Designing a minibinder against an archaeal N-acetyltransferase domain

An exposed protein strand poses a mixed chemical problem. Its backbone offers hydrogen bonds in a fixed register, while its side chains can set hydrocarbon and charge side by side. The site on this target, an N-acetyltransferase domain-containing protein from unclassified Candidatus Bathyarchaeota, centred on such a strand, and the binder was a 73-residue miniprotein. All structures and binding outcomes described here were computed, and none came from an experiment.

Target sequence: MIVTKKRVNSQILYTILEIGSNETIGKATVTENHHTVRIHTIYIKPEFRGRGYGEKLMKIILEDFGDRPIFLSTHYGGVRFFRKYGFKPEVERSSNYSTLIGMVREP

Starting binder: MDVEEVEFQFDDLPGVTVWGFYNDDNTVSVRVEDPDGNTYYFRLPYDPDRDDFVEFVIKVYLIVLAILRRRRQ

Here is the predicted structure of the unmutated complex.
């Protein structure tokens, strides 16, 4: 397995590659600023899902940015996954009329 | 999209640090540090608008393997 981390200004693009097949397994996009971090995407190709690659990407991101508050938005079905990594729903977001649930992980 | 740098992590090469720095001439300067602290450098042509990134990553990997194999001699 190869992981690449490309920096483009404040954005970090993660890619997981399988050696041998030379296939892209998945990717993640993160934006950082001075004090906080936002995860925009964590994507695993359908054929590689259920094999722990989403967990691998999450753990790599936490290794890089676990010292700062991390924010994301997810559908209800994703809440269980992110709660495993210390993310909690933002309770005071009731005025935001959206189908997405904001979550935050404190360091 | 102007990539500034890339870090490579190879799970079969523990303790090996690999960084790529994008140059203005469509090349990438690669710095390798082995577990003993020795450093190695190479430069590859790579145009992010025209060249395949996965093929580039595999080429970097194969060169790093070749460098590390030679230190055994």
């Amino acid at each position: 397995m190869i992981v690449t981390k490309k920096r483009v200004n404040s954005q970090i693009l993660y890619t997981i590659l399988e050696i041998g097949s030379n296939e892209t397994i998945g990717k993640a996009t993160v934006t950082e600023n001075h004090h906080t971090v936002r995860i925009h995407t964590i994507y695993i190709k359908p054929e590689f899902r259920g094999r722990g690659y989403g967990e691998k990407l999450m753990k790599i991101i936490l290794e890089d940015f676990g010292d700062r508050p991390i924010f994301l938005s997810t559908h209800y079905g994703g809440v269980r996954f992110f709660r495993k990594y210390g993310f909690k729903p933002e309770v005071e977001r009731s005025s935001n009329y959206s189908t997405l649930i904001g979550m935050v992980r404190e360091p | 999209m102007d990539v500034e740098e890339v870090e490579f992590q190879f799970d079969d090469l523990p303790g090996v640090t690999v960084w790529g720095f994008y140059n203005d001439d469509n090349t990438v300067s690669v710095r390798v540090e082995d577990p003993d602290g020795n450093t190695y450098y190479f430069r590859l042509p790579y145009d992010p608008d025209r060249d395949d990134f996965v093929e580039f990553v595999i080429k970097v990997y194969l060169i790093v393997l070749a460098i590390l194999r030679r230190r055994r001699q």

In the starting model, the binder's first strand and the following loop made backbone hydrogen bonds with target M1, V3, K5 and R7. A binder helix rested against target I2, T4, K6, L17, I19 and N22. Each variant was compared with the parent sequence, meaning the best design up to that point.

Q9I improved predicted binding. The glutamine had made a backbone hydrogen bond with target V3. Isoleucine kept that bond and also settled against target V3 and K5. Its branched hydrocarbon, which favors strands, probably suited both the valine and the nonpolar stem of the lysine. Q9I became part of the parent sequence.

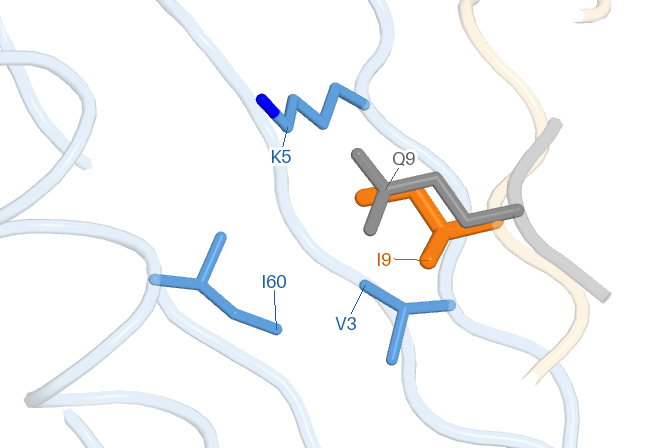
Q9I is shown with target V3, K5 and I60, with the old side chain in gray, the new one in orange and target residues in blue. Only one of the repeated predictions is pictured each time, with dashes for its possible hydrogen bonds; only those that persist from model to model count as bonds in the text.

E5T left predicted binding essentially unchanged. Threonine preserved the backbone hydrogen bond with target R7 but gave up the glutamate's salt bridge and side-chain contact with it. That ion pair may have been worth little, or threonine's preference for strands may have offset its loss. The parent sequence was retained.

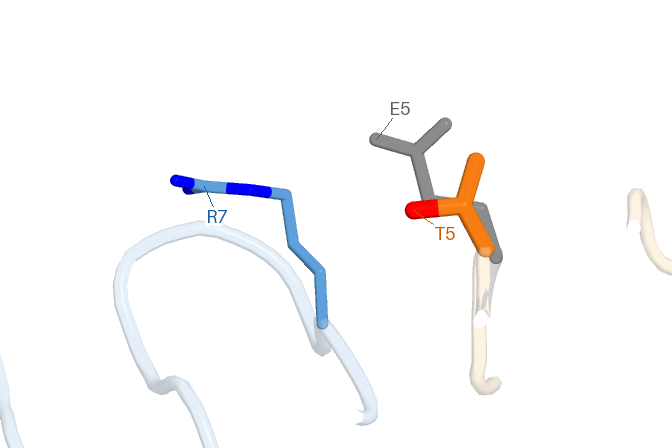
E5T is shown beside target R7.

V6M/D11E/V54A produced a large predicted loss. Methionine only grazed target K6, against which valine had rested, and alanine reached target L17 but no longer N22. Glutamate traded a hydrogen bond to the backbone of target M1 for a salt bridge with target K56, while binder I9 lost touch with target K5. Looser packing was a plausible cause, but no single replacement could be blamed.

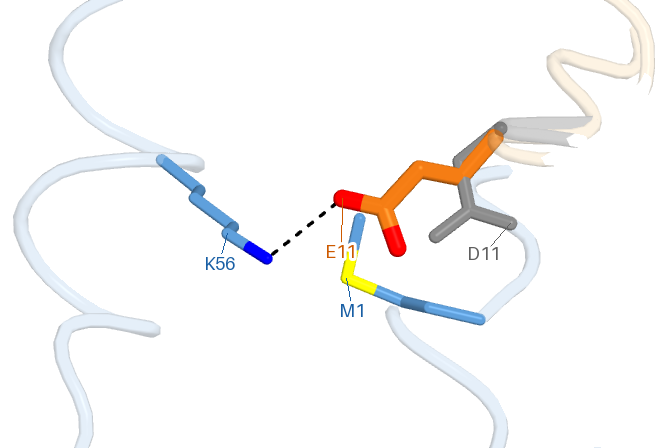
D11E is shown with target M1 and K56.

With V57T, predicted binding stayed about the same, and the replacement was not kept. This helix position still met target I2 and L17, though no longer T4. Threonine has nearly the shape of valine, which may explain why it was tolerated despite its hydroxyl.

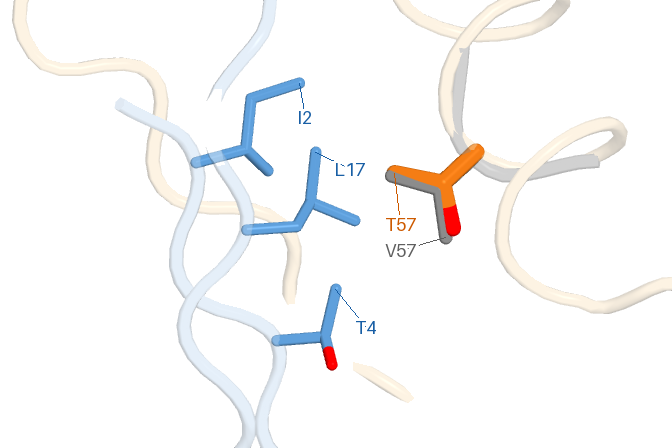
V57T is shown with target I2, T4 and L17.

D2E/V3N/E7K was a much poorer predicted binder. Position 2 remained at the fringe of the interface, but asparagine lost the valine's contacts with target K6 and V8, and lysine put a positive charge beside target K5 in place of a salt bridge. Binder E4 also lost its backbone bond with target R7, and binder F53 and I58 parted from target K6 and N22, respectively. Repulsion and lost packing could both have contributed.

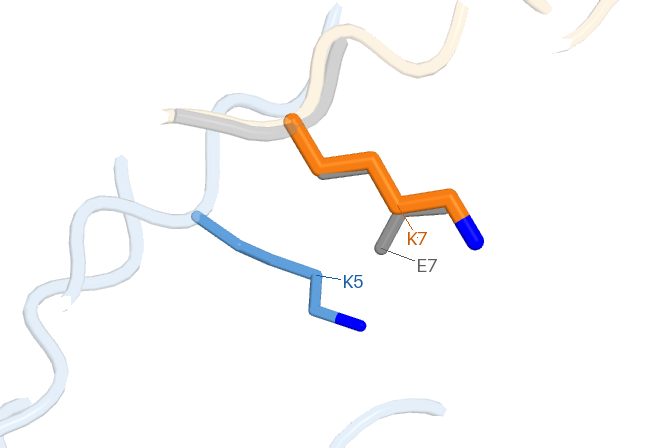
E7K is shown beside target K5.

F53V sharply reduced predicted binding. The phenylalanine had reached from the binder helix to target T4 and K6, whereas valine made no lasting contact. The backbone bond between binder E4 and target R7 disappeared as well. Valine was probably too short to fill the space left by the ring.

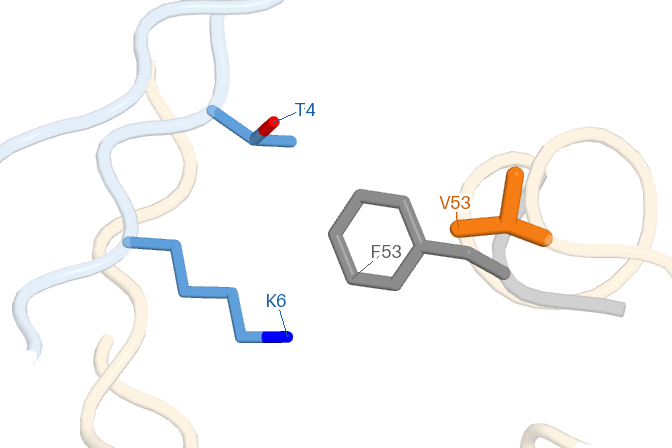
F53V is shown with target T4 and K6.

E7M/D11Y/Y61W made no clear difference to predicted binding and was set aside. Methionine stayed against target K5 without the salt bridge. Tyrosine gave up a hydrogen bond to target M1 but reached target V3 and K56, and tryptophan covered target I2 and I19 much as the old ring had. Added packing may have balanced the lost polar interactions.

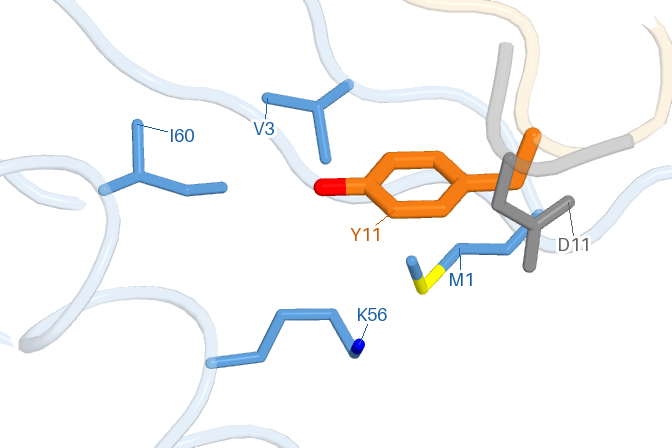
D11Y is shown with target M1, V3, K56 and I60.

E7R gave a predicted loss. The backbone bond and side-chain contact with target K5 survived, but the salt bridge gave way to neighboring positive charges. Since neutral methionine had been tolerated here, albeit alongside other replacements, repulsion seemed a likelier cause than the missing salt bridge alone.

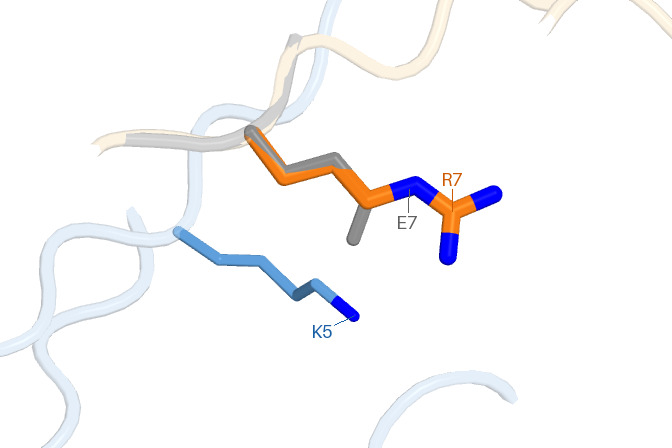
E7R is shown beside target K5.

Predicted binding was reduced by V3R. The valine in this binder loop had nestled against target K6 and V8, but arginine found no stable partner. Binder E4 lost its backbone bond with target R7, and binder F53 left target K6. A long cation was probably ill suited to this basic stretch, and new contacts from binder E4 and Y22 apparently did not compensate.

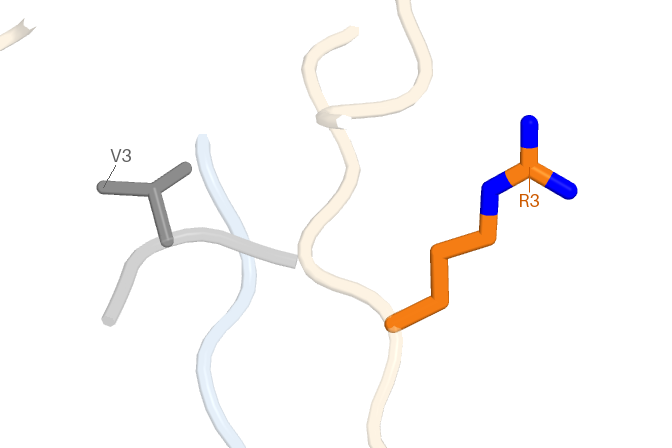
V3R is shown with the old binder laid onto the new pose and no target residue close enough to be drawn.

E5T/V6I/D11E was a better predicted binder. Isoleucine kept the valine's contact with target K6 and extended to target T4. Glutamate at position 11 again traded a hydrogen bond to target M1 for a salt bridge with target K56, while threonine gave up the bridge to target R7. Fuller packing and the new ion pair were both plausible contributors, but neither was isolated. E5T alone had been neutral, and D11E had also appeared in a losing variant. All three replacements entered the parent sequence.

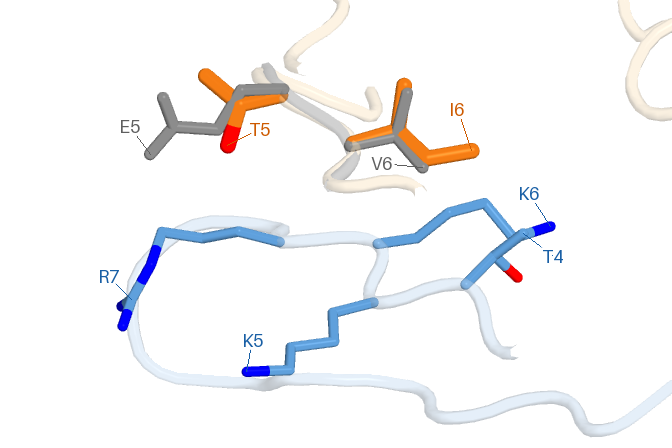
E5T and V6I are shown with target T4, K5, K6 and R7.

V3N/V57I/I58L reduced predicted binding. The two helix replacements kept their target partners, but asparagine left target K6 and V8 and only brushed R7. Binder F53 came away from target T4 and K6, and binder E4 exchanged its backbone bond with target R7 for a salt bridge with target K6. The resemblance to V3R pointed to position 3, without proving it responsible.

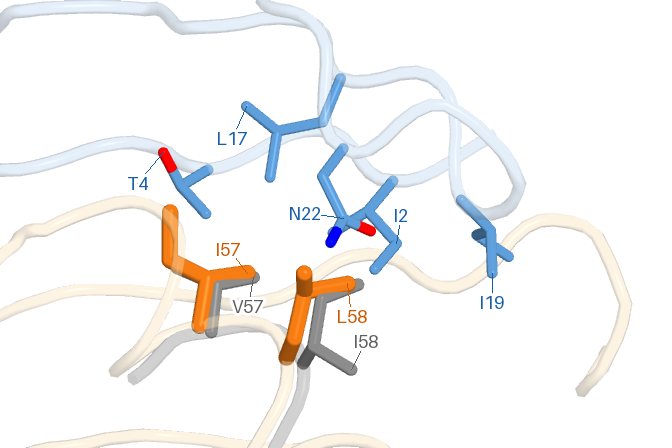
V57I and I58L are shown with target I2, T4, L17, I19 and N22.

Y61H left predicted binding about level, so the parent sequence stood. Histidine lay against target I2 and I19 as tyrosine had, although binder I9 lost contact with target K5. This patch appeared to accept rings of different sizes.

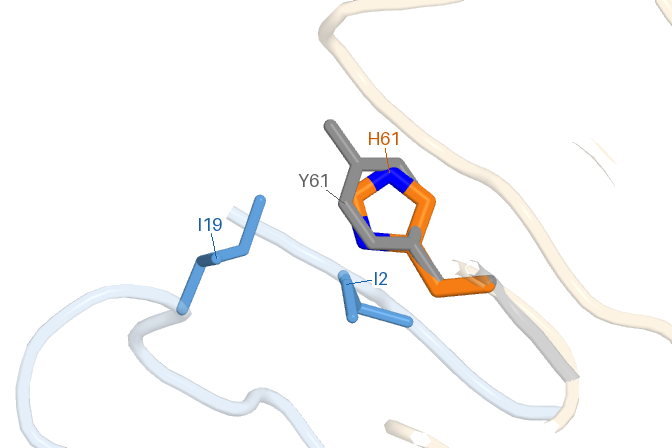
Y61H is shown with target I2 and I19.

Y22F brought neither a clear predicted gain nor a loss and was not adopted. On the binder's second strand, phenylalanine leaned on target K6, which tyrosine had only skimmed. Binder V3 lost target K6 and V8, while binder E4 gave up its backbone bond with target R7, formed a salt bridge with target K6 and touched target V8. The two arrangements seemed to be of similar worth.

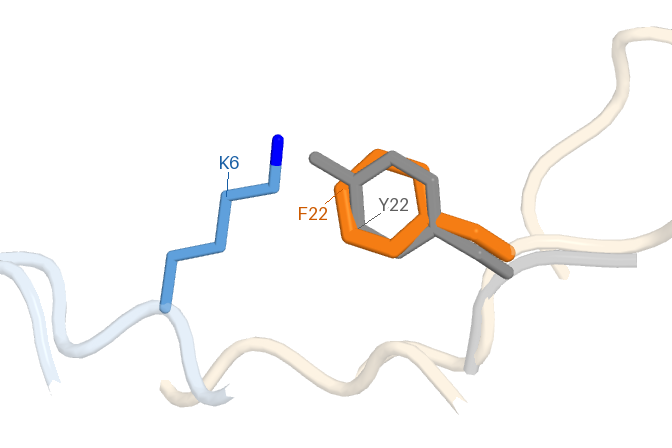
Y22F is shown beside target K6.

V3Q/I9F/E11M greatly reduced predicted binding. Phenylalanine retained the isoleucine's contacts with target V3 and K5, but glutamine lost the valine's hold on target K6 and V8. Methionine reached target V3 at the cost of the bridge to target K56. Binder E7 also lost its bridge to target K5, and binder E4 its backbone bond with target R7. These losses may have acted together.

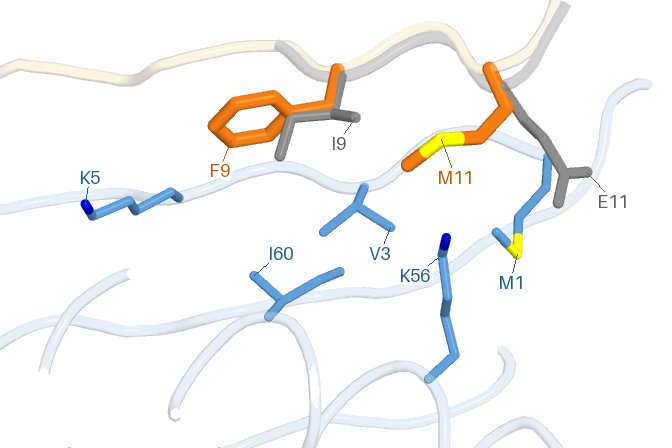
I9F and E11M are shown with target M1, V3, K5, K56 and I60.

I9V/V54N/V57S led to a large predicted loss. Valine kept only the backbone bond with target V3, and serine scarcely reached target I2, T4 and L17. Asparagine still met target L17 and added hydrogen bonds to target T24 and the N22 backbone, while binder I6 lost target T4. The new polar bonds apparently could not make up for the lost hydrocarbon packing.

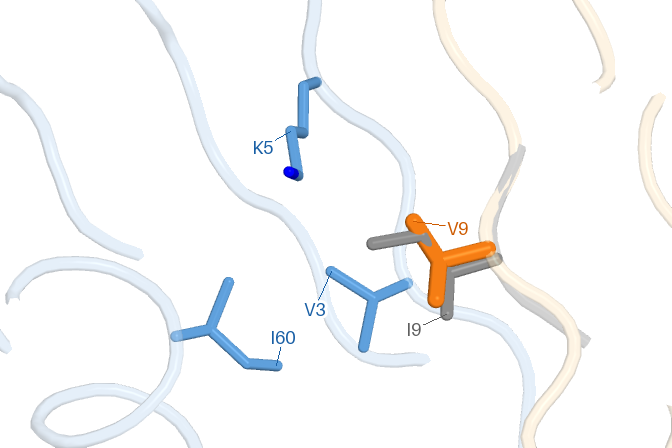
I9V is shown with target V3, K5 and I60.

After T17K/Y22F/V57I, predicted binding was essentially unchanged, and the parent sequence was kept. Binder position 17 made no lasting target contact with either side chain, and isoleucine preserved the valine's contacts with target I2, T4 and L17. Phenylalanine again met target K6, with the same shifts at binder V3 and E4 seen for Y22F alone.

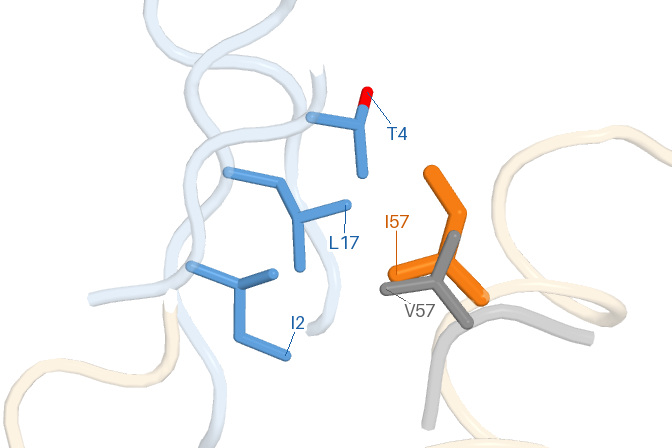
V57I is shown with target I2, T4 and L17.

The best design overall carried E5T/V6I/Q9I/D11E. It was a better predicted binder than the starting design, and its interface was modelled with confidence.

Final binder: MDVETIEFIFEDLPGVTVWGFYNDDNTVSVRVEDPDGNTYYFRLPYDPDRDDFVEFVIKVYLIVLAILRRRRQ

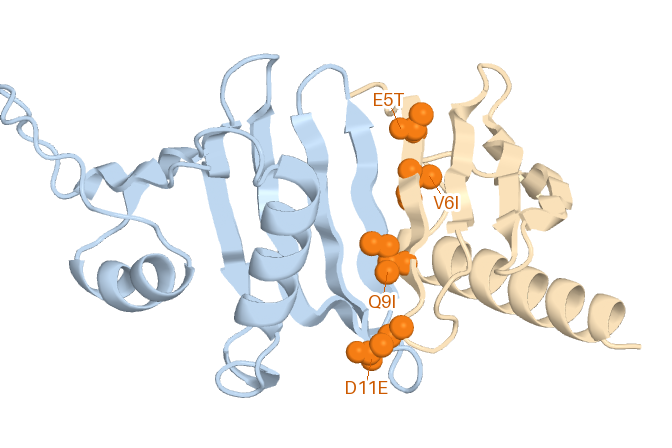
The whole final complex is shown with the target in pale blue, the binder in pale orange and the side chains that differ from the start as orange spheres.

The predictions favored a binder strand paired with the target backbone and reinforced by branched hydrocarbons, with isoleucine at position 9 and, less certainly, at 6. Glutamates at binder positions 7 and 11 complemented target K5 and K56, whereas position 5 needed no charge. On the binder helix, the models favored the long reach of F53, valine at 54 and a side chain at least as large as valine at 57, although the evidence against small residues at 54 and 57 came from combined replacements. Position 61 accepted several rings. The changes to avoid were positive charge at binder position 7, smaller side chains on the helix at 53, 54 or 57, and polar or charged replacements for binder V3, which accompanied a predicted loss in every variant that carried one.